# A minibinder on the helical surface of a PadR regulator

The starting design was a helical minibinder of 70 residues, modelled with its second and fourth helices against a PadR family transcriptional regulator from Oscillospiraceae.

Target sequence: MSIKGSFKKGSLDMLVLALLTSGDKYGYEISQAIGERGSSVLRLPEGSLYPTLYRLEKDGHISSYRKQVGERRMRIYYHLEATGAEKLTELIEEYNAVNEAIQKILSGLGE

Starting design: SPEELLKELSRKSASAALVFGIMRLRRAARSGKFESIARMVYEEFIKRGLKDEAKVFAGVVKRTARKIAQ

Binder helix 2 laid Leu18, Val19, Ile22 and Met23 along the target helix spanning Ala82 to Glu93, and helix 4 added Val56 and Val60. The binder's Arg26 and Arg30 formed salt bridges with target Glu93, and its Arg63 paired with target Glu86. Nearby, binder Leu6, Ser13 and Ser15 gathered around target Thr21.

All structures and outcomes here were computed, and none was verified by experiment. Each candidate carried one or two swaps in the binder and was compared with the baseline, the best design up to that point.

## Around target Thr21 and Glu93

Serine in place of both Leu6 and Leu9 ranked far lower than the start. In helix 1, Leu6 had rested against target Thr21 and Leu9 had grazed it, but the new binder could not be placed reliably. Small polar side chains may have removed hydrophobic support for the fold as well as the interface.

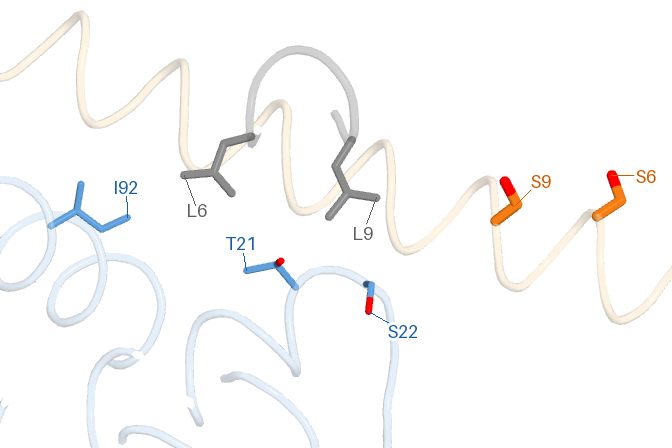
Serine in place of Leu6 and Leu9, overlaid on the earlier pose, with old side chains gray, new ones orange, and target Thr21, Ser22 and Ile92 blue. Here and below, any dashes link polar atoms that lie close in one sampled model; a bond that most other predictions lack is treated as absent in the text.

Alanine in place of Ser15, with histidine in place of Arg26, had a strongly negative predicted effect. These helix 2 residues had touched target Thr21 and Glu93 respectively, and no dependable complex emerged without them. Histidine, shorter and mostly uncharged, probably could not keep the salt bridge, although either swap may have contributed.

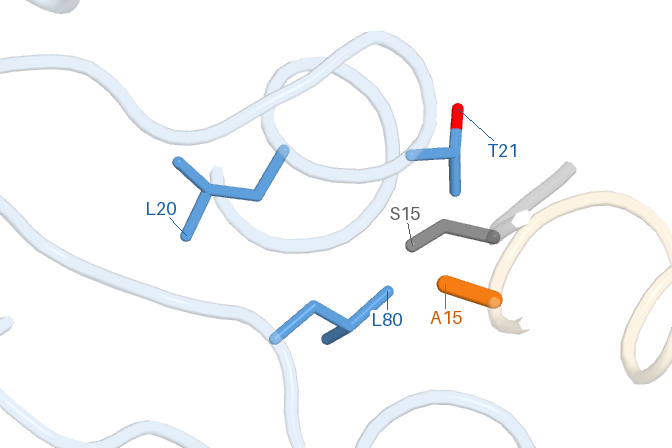
Alanine in place of Ser15, near target Leu20, Thr21 and Leu80.

Threonine in place of Ala16 far outperformed the start in silico and became the baseline. Both residues only brushed target Thr21, and the contact changes lay elsewhere. Binder Leu18 gained packing against target Ala82, while Val19 reached target Thr89 and Arg26 hydrogen-bonded to it. Binder Pro2, Leu6 and Arg30 lost their respective contacts with Ile92, Thr21 and Glu93. Helix 2 may have settled more snugly at the expense of the periphery.

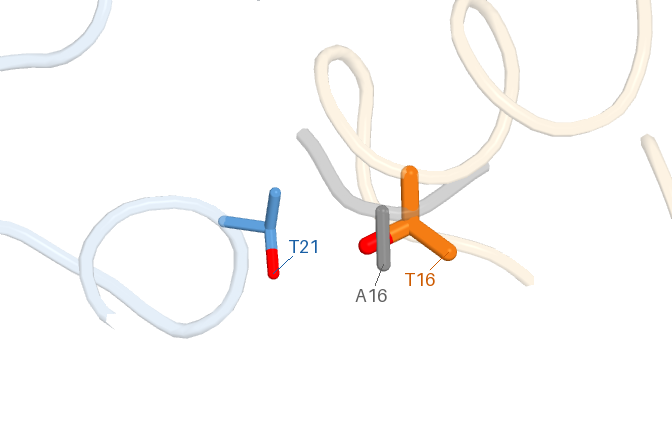
Threonine in place of Ala16, beside target Thr21.

Asparagine in place of Ser13 ranked far below this baseline. Old and new residues alike made a hydrogen bond from the loop before helix 2 to the backbone of target Thr21, so the contacts did not explain the drop.

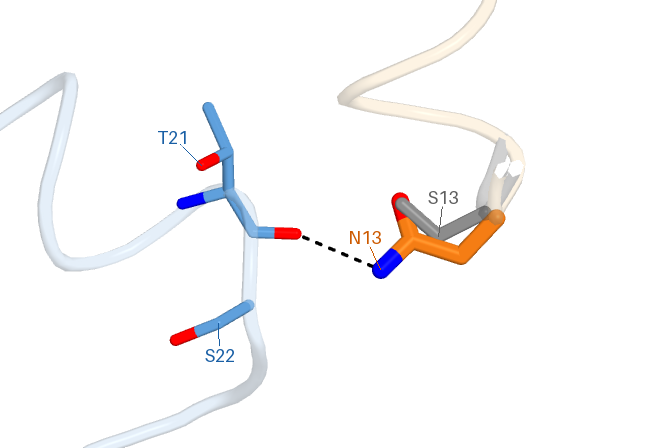
Asparagine in place of Ser13, near target Thr21 and Ser22.

## The arginines facing the target's glutamates

Leucine in place of Arg26, together with arginine in place of Lys62, was predicted to weaken binding greatly. The model found no convincing arrangement for the pair of proteins. Leucine could supply neither the hydrogen bond to target Thr89 nor the salt bridge to Glu93. It was the likelier cause, since Lys62 in helix 4 had made no lasting target contact.

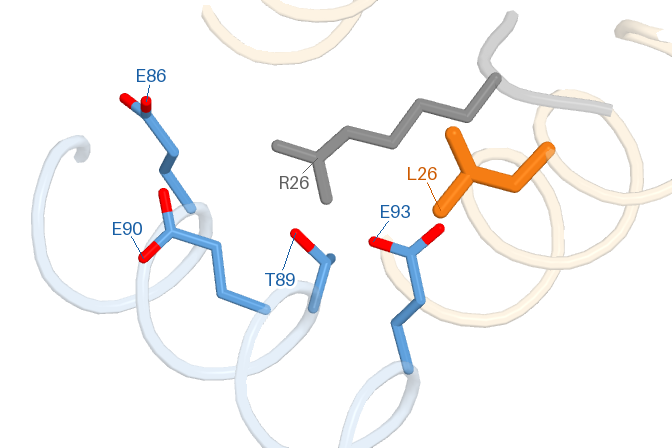
Leucine in place of Arg26, with target Glu86, Thr89, Glu90 and Glu93.

Phenylalanine in place of Arg63 was predicted to be highly deleterious. The arginine had linked helix 4 to target Glu86 through a salt bridge, and without it the binder's position became uncertain. An uncharged aromatic ring was presumably a poor partner for that carboxylate.

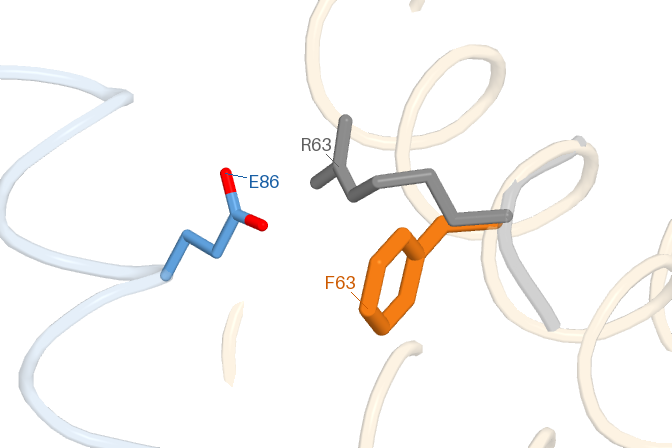
Phenylalanine in place of Arg63, superimposed on the earlier pose beside target Glu86.

## Helix 2, helix 4 and the neighbouring loops

Lysine in place of Thr16, with aspartate in place of Leu50, ranked higher, and both swaps entered the baseline. Where threonine had skimmed target Thr21, the longer lysine lay against Thr21 and Ser22 and hydrogen-bonded to Ser22. That reach plausibly helped. Loop position 50 had no regular target contact before or after, but a contribution from it could not be excluded.

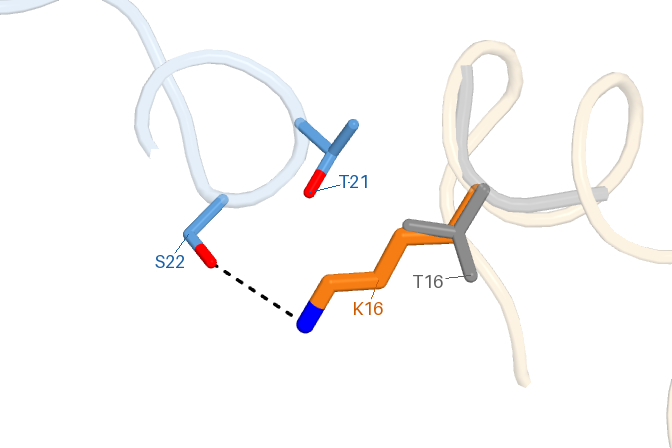
Lysine in place of Thr16, near target Thr21 and Ser22.

Arginine in place of Lys51 was predicted to be neutral and was not kept. The swap preserved a positive charge in helix 4, at a position where neither side chain consistently met the target.

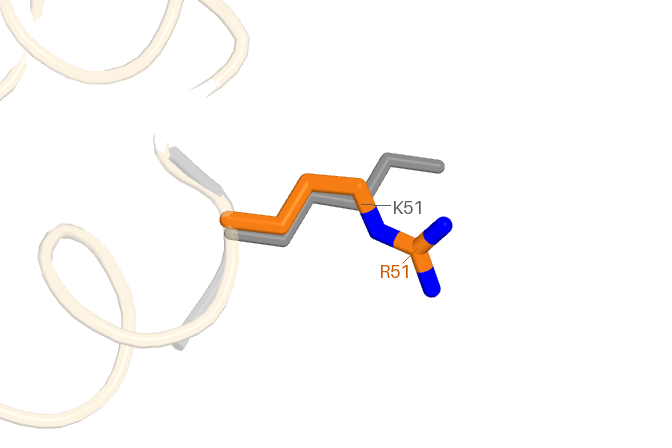
Arginine in place of Lys51, with no target residue near enough to draw.

A candidate with isoleucine in place of Val19 and serine in place of Ala69 ranked about level, leaving the baseline unchanged. Isoleucine covered target Ala85 and Thr89 as valine had, suggesting room for a slightly larger branched side chain. Position 69, in helix 4, stayed off the interface. Binder Ser15 lost its packing against target Thr21, and Lys16 let go of target Ser22, at no evident net cost.

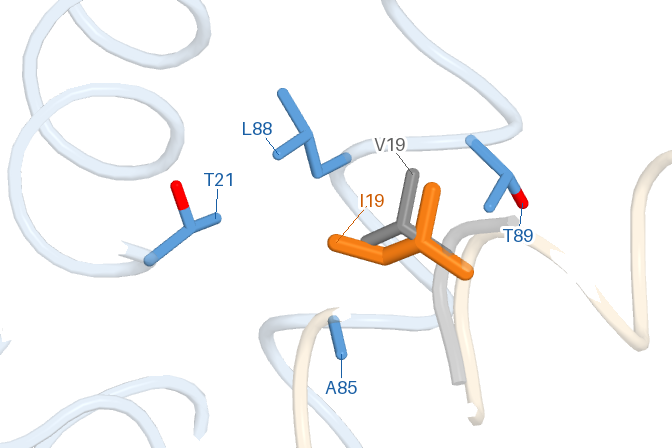
Isoleucine in place of Val19, among target Thr21, Ala85, Leu88 and Thr89.

Histidine in place of Val60 underperformed severely in silico. Valine had sat in helix 4 against target Glu86, whereas the histidine candidate had no trustworthy placement. The ring may have been too bulky for that space.

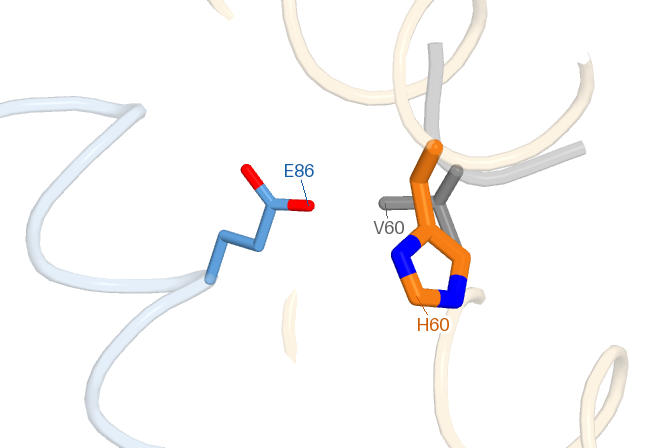
Histidine in place of Val60, beside target Glu86.

Asparagine in place of Ser13, tried again on the current baseline, had a positive predicted effect and was kept. The hydrogen bond to the backbone of target Thr21 persisted, while binder Lys16 ceased packing against target Ser22, neither of which explained the gain. The same swap had ranked far lower before Lys16 and Asp50 arrived, so its value apparently depended on the surrounding sequence.

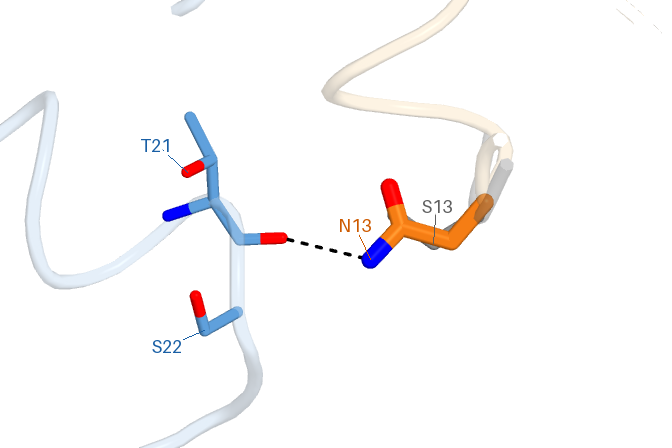
Asparagine in place of Ser13, shown with target Thr21 and Ser22.

With phenylalanine in place of Lys16, the design ranked far lower. Lysine had leaned on target Thr21, but the new complex could not be modelled with confidence. Since alanine, threonine and lysine had all been accommodated here, a broad, rigid ring probably fitted this polar edge poorly.

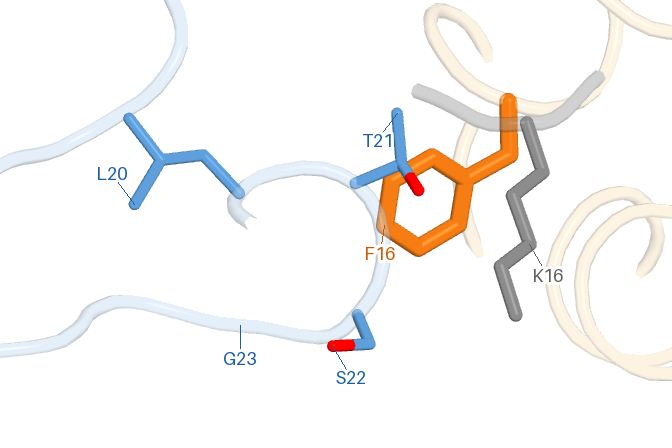
Phenylalanine in place of Lys16, near target Leu20, Thr21, Ser22 and Gly23.

Glycine in place of Ser15, with proline in place of Val19, was predicted to weaken binding sharply. Serine had contacted target Thr21, and valine Ala85 and Thr89, but the candidate found no clear seat. Glycine makes a backbone more flexible and proline lacks the amide hydrogen needed for helical hydrogen bonding, so either could have destabilised helix 2.

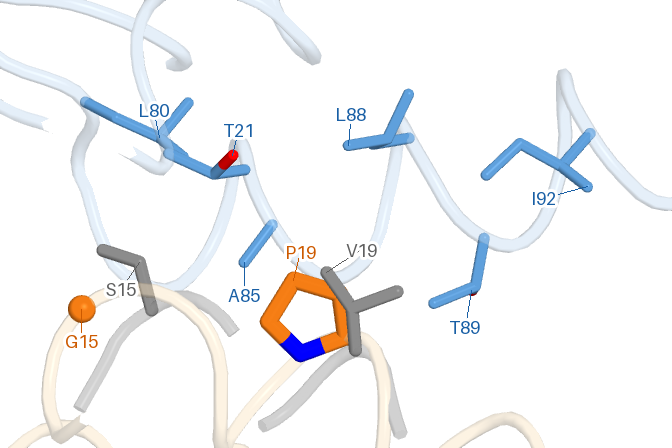
Proline in place of Val19 and glycine in place of Ser15, overlaid on the earlier pose near target Thr21, Ala85, Leu88 and Thr89.

Glutamine in place of Asn13, combined with leucine in place of Asp52, gave a large negative predicted effect. Asn13 had bonded to the backbone of target Thr21, while Asp52 in helix 4 had lightly touched Ala82. How the new binder docked was unresolved. Glutamine's extra methylene may have misplaced the amide, though the leucine could also have been responsible.

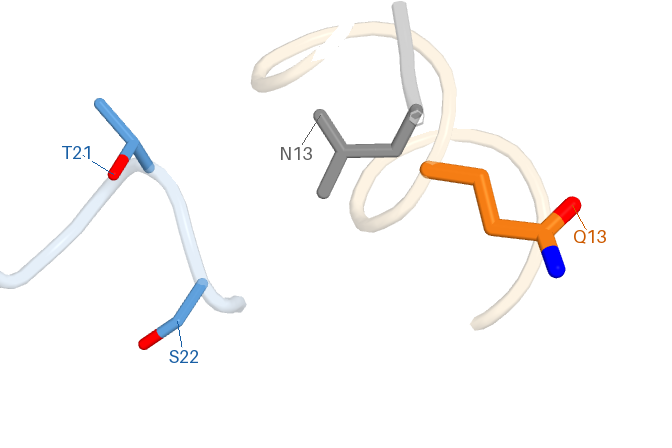
Glutamine in place of Asn13, near target Thr21 and Ser22.

## Helices 3 and 4

Leucine in place of Glu44, with arginine in place of Lys62, was predicted to be beneficial, and both were carried forward. Neither position, in helices 3 and 4 respectively, engaged the target steadily before or after, so any advantage may have arisen within the binder's own fold. Arg62's presence here also supported the inference that losing Arg26 had caused the earlier paired setback.

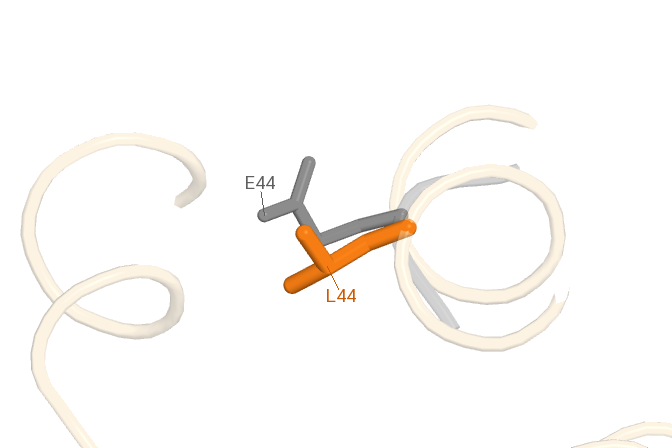
Leucine in place of Glu44, with no target residue within drawing range.

Tyrosine in place of Val60 ranked far below the baseline. Valine's packing against target Glu86 dwindled to a glancing touch, although binder Arg26 gained packing against Glu93. As with histidine, a ring seemed unable to sit where the compact valine had.

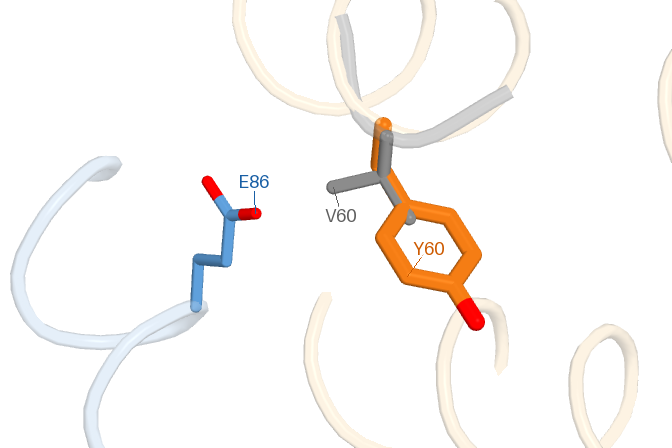
Tyrosine in place of Val60, beside target Glu86.

## The interface as a whole

The best design carried Asn13, Lys16, Leu44, Asp50 and Arg62. It ranked far higher than the start, and its interface was predicted with confidence.

Final design: SPEELLKELSRKNASKALVFGIMRLRRAARSGKFESIARMVYELFIKRGDKDEAKVFAGVVRRTARKIAQ

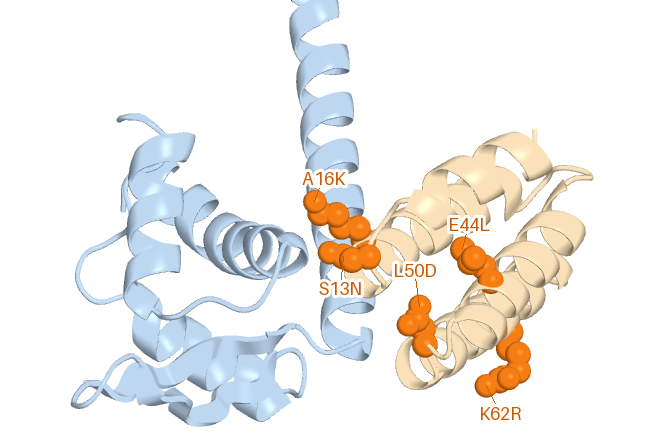
The final complex, with the target pale blue, the binder pale orange and side chains that differ from the start as orange spheres.

The predictions favored an unbroken helix 2 presenting aliphatic side chains at binder positions 18, 19, 22 and 23 to target Ala82, Ala85, Glu86, Thr89 and Ile92. Valine or isoleucine served at 19, while the other three were never varied. They also favored arginine at 26 for target Thr89 and Glu93, arginine at 63 for Glu86, and a compact valine at 60, alongside Val56.

Around target Thr21 and Ser22, the preferred binder residues were polar: serine at 15, lysine at 16, and asparagine at 13, the last only once Lys16 and Asp50 were present. The predictions argued against rings at 16, 60 and 63. Less directly, through paired swaps, they also discouraged replacing Arg26, lengthening Asn13, making Leu6 and Leu9 polar, or putting glycine and proline into helix 2.